The starting design was a nanobody that found no settled position on its target, a DUF4440 domain-containing protein from Maritimibacter. Every structure and binding outcome here was predicted by a model, and none was measured.

Target: MTSLDDTPAAESLWAEEENFWLEGPDFYRAHMVPDAVMDFPEPTGLLKGEQVLNALENAPRWDSVSFFDRDVEKLGNKARLTYRAEGKRDGVAAYVAKCESVYVKSAGDWLLTCHKQVPLER

Starting nanobody: ELQLVESGGGLVQAGGSLTVSCAASGFIFRFYLMHWSRQAPGKERELVATILTDGSTNYADTVKGRFTISRDNAKNTLYLQMNSLKPEDTAMYYCARTEFPDYQKTYWGQGTQVTVSG

A model of the two together, with the target as the first chain:
């Protein structure tokens, strides 16, 4: 399987990944599996399923996000995205992190199963 | 101004119990995830427990079954009940609030020392 970041299927995954940074709980509920696991930096740490949605209830979202060093590895009905993110909000220094997301294809839709962020300096 | 003030630390015998608390002010307490972390001498700070706005909780494996995090939204107070204490639990205990997912805005208290002898 070749990394194909520019294919229509790959761009659909990158658009969905971007929306997880920009959108709120309704998007998460519609686009993640019910028991999705998200590993966020300390002190938040690991959140599962409904805990992710609860954490987002009053959370600000990013105004914009850019992805660098993007890679997609697809195997069967699973896809693994790796990238370096730069998230921005008005009046706040840019947030930079190395990220990984795994999706599963179900009934024609890609659903997020896990996500990890590791903050980077600068 | 946002403040987090921990209290209730002290010296306790192994096997004993202790409750630490964190008084919060300067923000709407019930809107935020709250955390306890700890730092032992010569070690990195580690997450102990998290309580979400709906009351659900997560614990580090090292404290599961022994520690209970709770919150009183009417009193703006976070609690950590520690039972069956071990010398390995000796640490400075910190209350924290974060603006999920903006980790650059984590707010920490100054900590309360818990020392477990024996």
């Amino acid at each position: 399987m070749t990394s194909l970041d520019d294919t229509p299927a790959a761009e659909s995954l990158w658009a969905e990944e971007e929306n997880f940074w920009l959108e709120g709980p309704d998007f998460y509920r519609a686009h993640m599996v019910p028991d999705a696991v998200m590993d966020f930096p300390e002190p938040t740490g690991l959140l599962k399923g409904e805990q992710v949605l609860n954490a987002l209830e009053n959370a600000p979202r990013w105004d914009s996000v850019s992805f660098f060093d993007r890679d997609v590895e697809k195997l069967g009905n699973k896809a693994r995205l790796t990238y370096r993110a730069e998230g921005k909000r008005d009046g706040v220094a840019a947030y930079v992190a190395k990220c990984e997301s795994v999706y599963v294809k179900s009934a024609g839709d890609w659903l997020l199963t896990c996500h990890k962020q590791v903050p980077l300096e600068r | 101004e946002l403040q987090l003030v921990e209290s209730g630390g002290g010296l306790v015998q192994a096997g004993g119990s202790l409750t630490v608390s964190c008084a919060a002010s300067g923000f709407i307490f019930r809107f935020y995830l709250m955390h306890w972390s700890r730092q032992a001498p010569g070690k990195e700070r580690e997450l102990v427990a998290t309580i979400l706005t709906d009351g659900s909780t997560n614990y580090a494996d090292t404290v599961k079954g022994r520690f209970t995090i709770s919150r009183d939204n009417a009193k703006n107070t976070l609690y950590l009940q520690m039972n069956s204490l071990k010398p390995e639990d000796t640490a400075m205990y910190y209350c924290a609030r974060t603006e999920f997912p903006d980790y650059q805005k984590t707010y920490w208290g100054q900590g309360t020392q818990v020392t477990v002898s024996g």

Residues are numbered sequentially along each chain, not by an antibody scheme.

The first design changed D to S at position 102, in CDR3, and was less likely to bind, by the model. Neither version had a reliable placement, so contacts could not explain why.

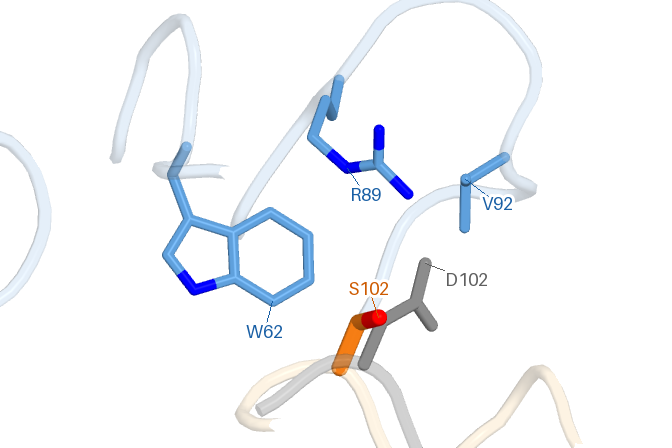
D to S at position 102, with the old side chain gray, the new one orange, and target W62, R89 and V92 blue. Each close-up shows one of several predicted models, with close polar atoms joined by dashes; a bond that most other predictions lack is treated as absent in the text.

Changing L to S at position 52 in CDR2 and T to E at position 98 in CDR3 was expected to hurt. The placement remained uncertain, and the starting design was kept.

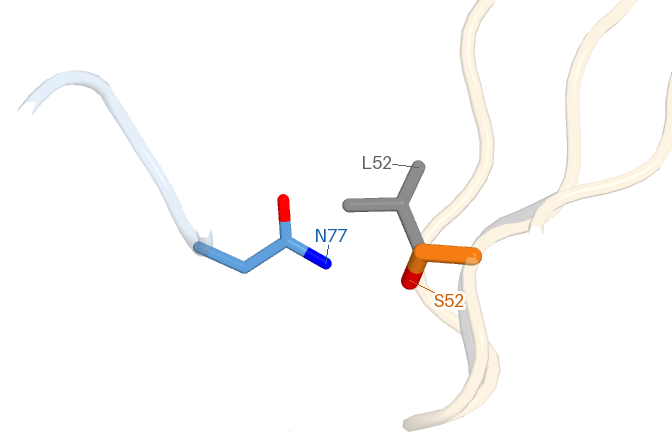
L to S at position 52 with target N77, the old binder overlaid on the new pose.

The next design combined F to Y at position 31 in CDR1 with N to R at position 58 in CDR2, and the pair was expected to help. A defined interface appeared, in which binder Y31 rested against target N58 and binder R58 hydrogen-bonded to the backbone of target T44 and L46. Arginine can reach several backbone carbonyls at once and may have anchored this loop, though neither substitution was tested alone. Both were carried forward.

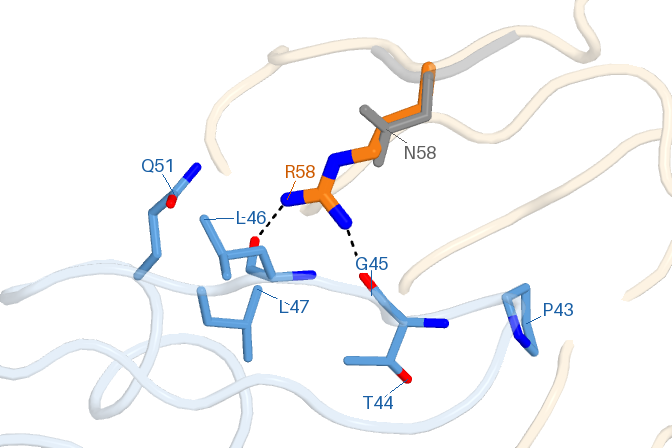
N to R at position 58 with target P43 through L47 and Q51, the old binder overlaid on the new pose.

With R to K at position 58 and F to L at position 100, predicted binding became less likely. Lysine kept the backbone hydrogen bonds. Binder F100 had lain against target F40, T44, A55, L56 and A59, whereas the smaller leucine reached only T44 and A55, although binder P101 gained target F40 and R61. Either substitution could have been responsible, and neither was kept.

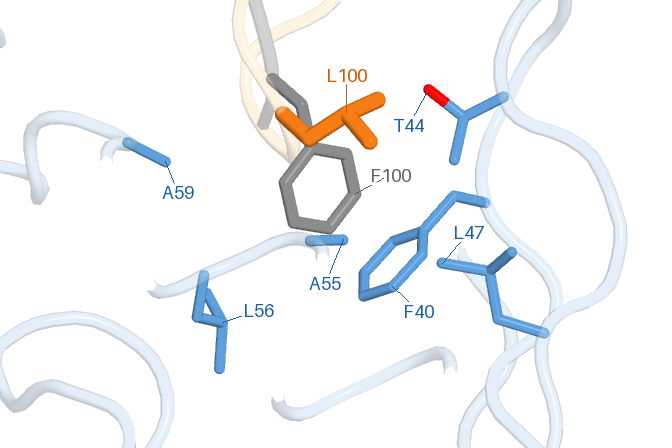
F to L at position 100 among target F40, T44, A55, L56 and A59.

Substituting Q to R at position 104 in CDR3 made binding more likely, by the model. Glutamine had only grazed target V92 through Y95. Arginine hydrogen-bonded to the backbone of A93 and A94 and lay against Y95, suggesting that its reach and hydrogen-bond donors suited this stretch. This became the best design so far.

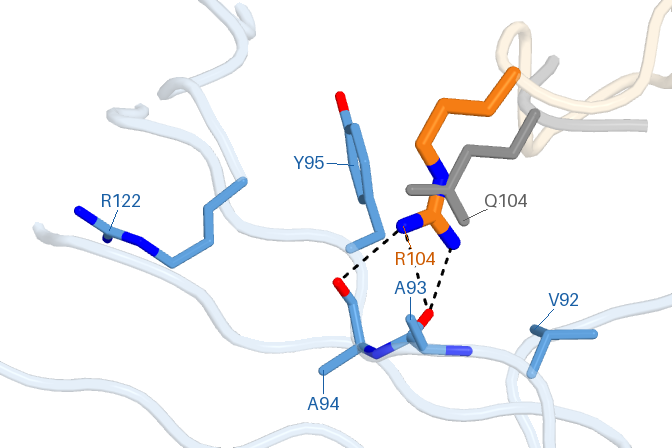
Q to R at position 104 beside target V92, A93, A94 and Y95.

A design with Y to M at position 31 was predicted to be about as likely to bind. Both side chains met target N58, so that contact apparently did not require a ring. Tyrosine stayed.

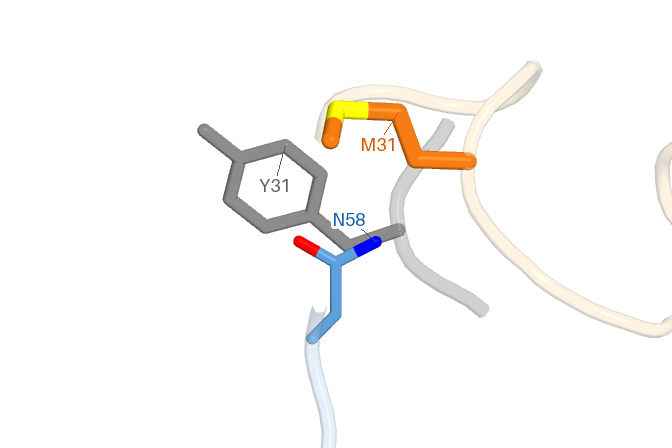
Y to M at position 31 beside target N58.

Together, T to G at position 53 in CDR2 and F to L at position 100 were expected to hurt greatly. Binder T53 had only brushed target N54, while F100 had covered a largely hydrophobic patch; afterward the nanobody had no dependable placement. Glycine may have loosened CDR2 while leucine reduced packing, but their effects could not be separated.

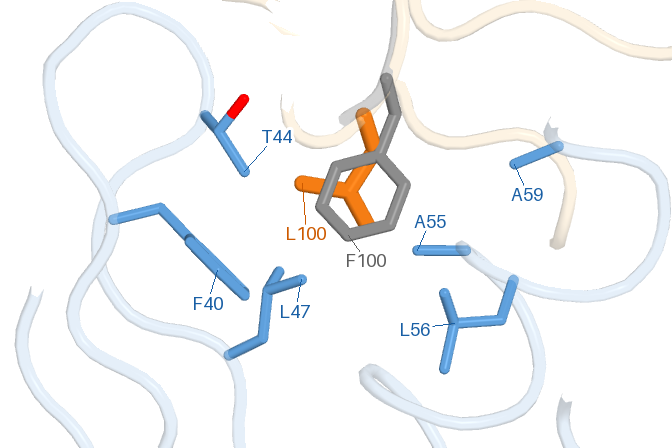
F to L at position 100 with target F40, T44, A55, L56 and A59.

The substitution L to R at position 33 in CDR1 left the design far less likely to bind, by the model. Leucine had sat against target P43 and T44, and with arginine the defined pose was lost. A long, charged side chain probably fitted poorly against this proline-containing loop.

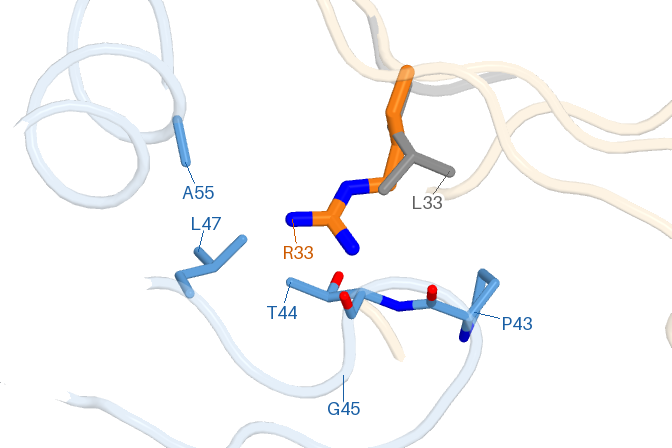
L to R at position 33 with target P43, T44 and G45, the variant overlaid on the earlier design's pose.

Changing D to I at position 102 was expected to hurt badly. Aspartate had contacted target W62, whereas isoleucine met target P43. Its neighbors shifted too: binder P101 lost target P60 and gained F40, binder Y103 lost target P41, and binder F100 gained target L47. The branched, nonpolar residue seemed to have rearranged how CDR3 lay on the target.

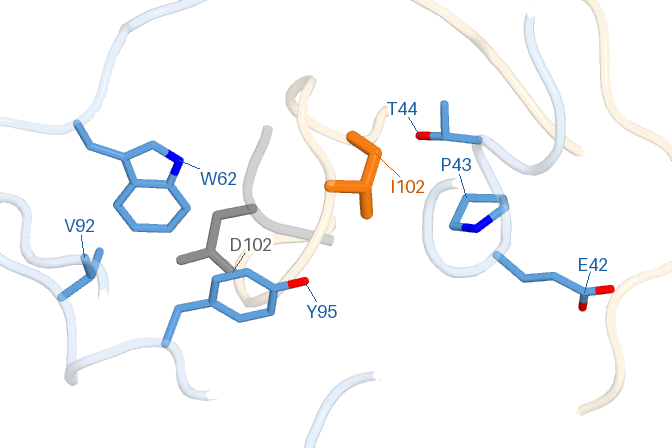
D to I at position 102 with target E42, P43, T44 and W62.

The substitution D to S at position 102, now made on the best design so far, gave a design much less likely to bind, by the model. Serine still touched target W62, but binder R104 lost its hydrogen bond to the backbone of target A93. Aspartate may therefore have mattered by holding CDR3 in shape.

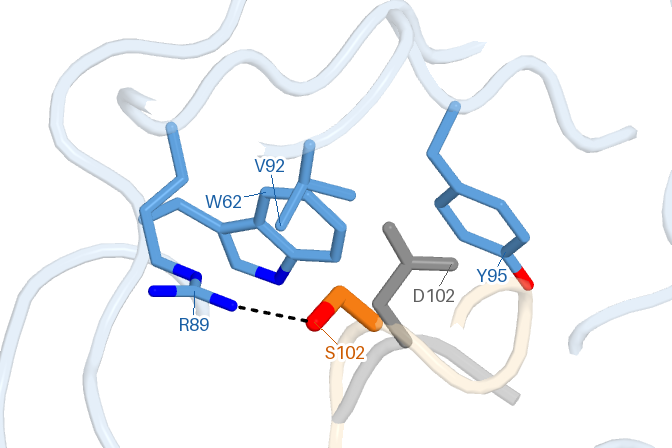
D to S at position 102 with target W62, R89, V92 and Y95.

Pairing L to M at position 33 with Y to R at position 103 was expected to hurt severely. Binder L33 had contacted target P43 and T44, and binder Y103 had nestled among target P41, Y95 and P119. The new design could not be placed reliably. Aromatic rings pack well against prolines, so losing one was a plausible cause, though methionine may have contributed.

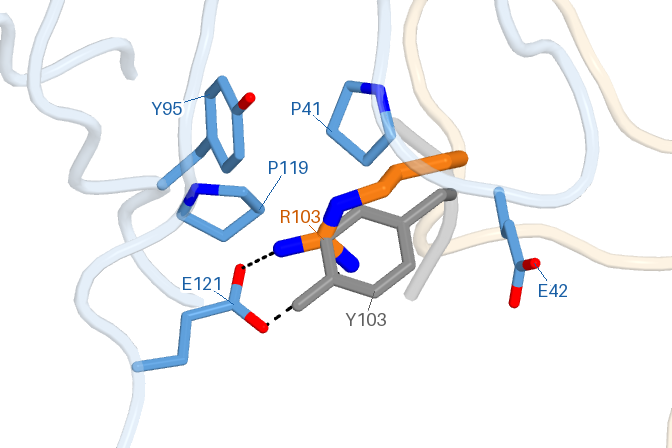
Y to R at position 103 among target P41, Y95 and P119.

With L to F at position 52 and R to N at position 104, the model found binding far less likely. Leucine had only skimmed target L47 and Q51, while arginine had held the backbone of target A93 and A94. No clear pose survived, perhaps because asparagine was too short, phenylalanine too bulky, or both.

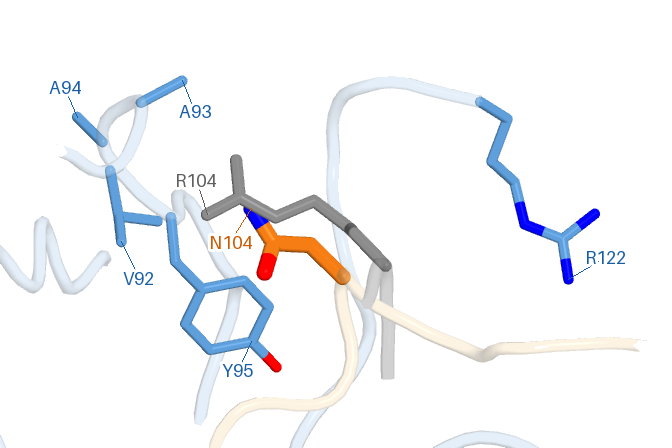
R to N at position 104 beside target V92, A93, A94 and Y95.

Combining S to T at position 56 in CDR2 with F to L at position 100 was expected to make little difference. Threonine preserved serine's hydrogen bond to target Q51. Leucine again reached only target T44 and A55, while binder P101 gained target R61. Leucine was thus tolerable in this combination, which cautioned against blaming it alone for the earlier losses. Neither substitution was kept.

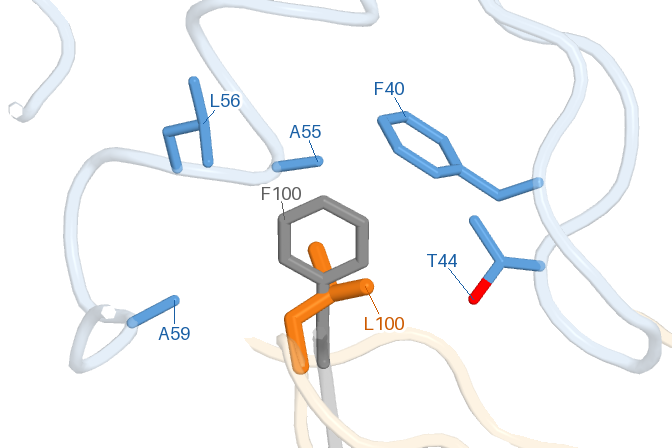
F to L at position 100 beside target F40, T44, A55, L56 and A59.

A design with R to S at position 30 in CDR1 and K to Q at position 105 in CDR3 was more likely to bind, by the model. Position 30 made no lasting contact in either form. Binder K105 had stood near the similarly positive target R89, whereas neutral glutamine lightly touched target V92. Relief of repulsion was a reasonable explanation, though not one tested in isolation. Both substitutions were carried forward.

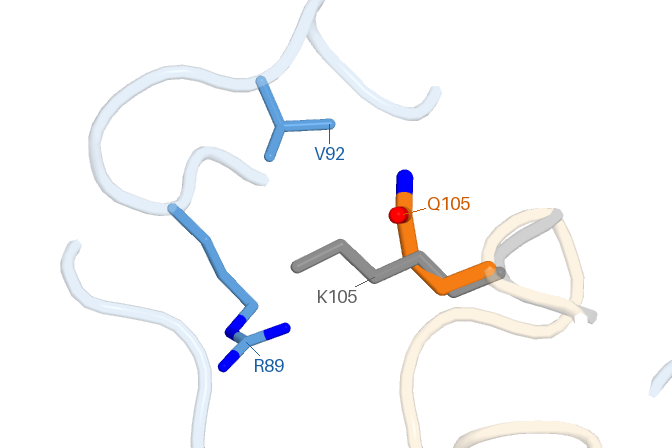
K to Q at position 105 with target R89 and V92.

Changing S to L at position 56 and R to M at position 58 was expected to hurt greatly. Leucine replaced the hydrogen bond to target Q51 with simple packing, and methionine only grazed the loop whose backbone arginine had bonded. New hydrogen bonds, from binder T50 to the target P43 backbone and from binder D54 to target N54, apparently did not compensate.

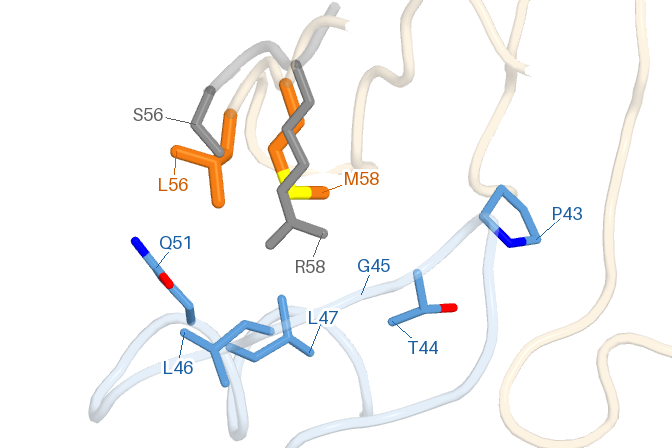
S to L at position 56 and R to M at position 58 with target P43 through L47 and Q51.

The substitution Y to F at position 103 made predicted binding less likely. The ring kept target P41 but exchanged Y95 and P119 for F40 and T44. The hydroxyl may have helped orient it, although no hydrogen bond to the target was seen to explain this.

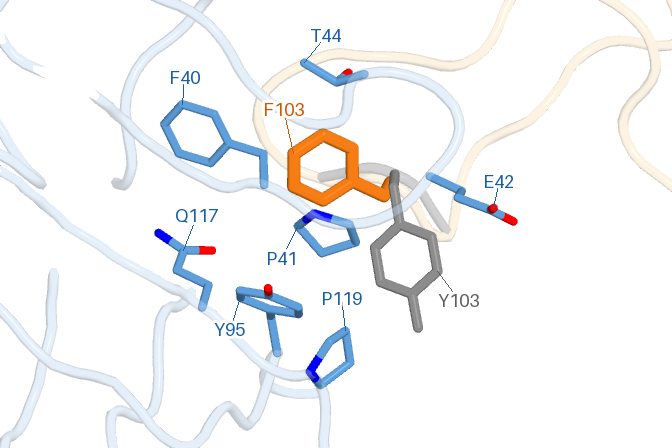
Y to F at position 103 among target F40, P41, T44, Y95 and P119.

The best design overall carried R to S at position 30, F to Y at position 31, N to R at position 58, Q to R at position 104 and K to Q at position 105. By the model, it was far more likely to bind than the start, and its interface was confidently placed.

Final nanobody: ELQLVESGGGLVQAGGSLTVSCAASGFIFSYYLMHWSRQAPGKERELVATILTDGSTRYADTVKGRFTISRDNAKNTLYLQMNSLKPEDTAMYYCARTEFPDYRQTYWGQGTQVTVSG

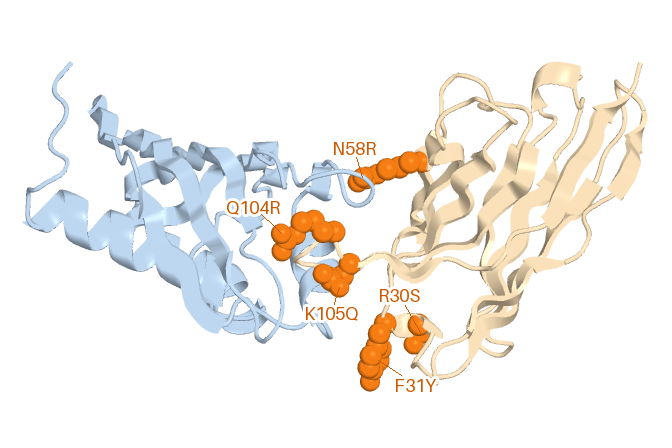
The whole final complex, with the target pale blue, the binder pale orange and side chains that differ from the start as orange spheres.

Against this target, the predictions favored close packing flanked by hydrogen bonds. Binder L33, H35, L47 and T98 surrounded target P43. In CDR3, F100 covered the patch around target F40 and L56, P101 and D102 met target W62, and Y103 lay among target P41, Y95 and P119. Long hydrogen-bond donors, binder R58 and R104, engaged the target's backbone, and a small hydroxyl side chain at binder position 56 suited target Q51. Binder position 31 accepted tyrosine or methionine, and position 100 tolerated leucine in one combination, though no design with it improved. The predictions argued against arginine at binder position 33, replacing binder D102 or Y103, making positions 56 and 58 both nonpolar and, more tentatively, placing a positive charge near target R89.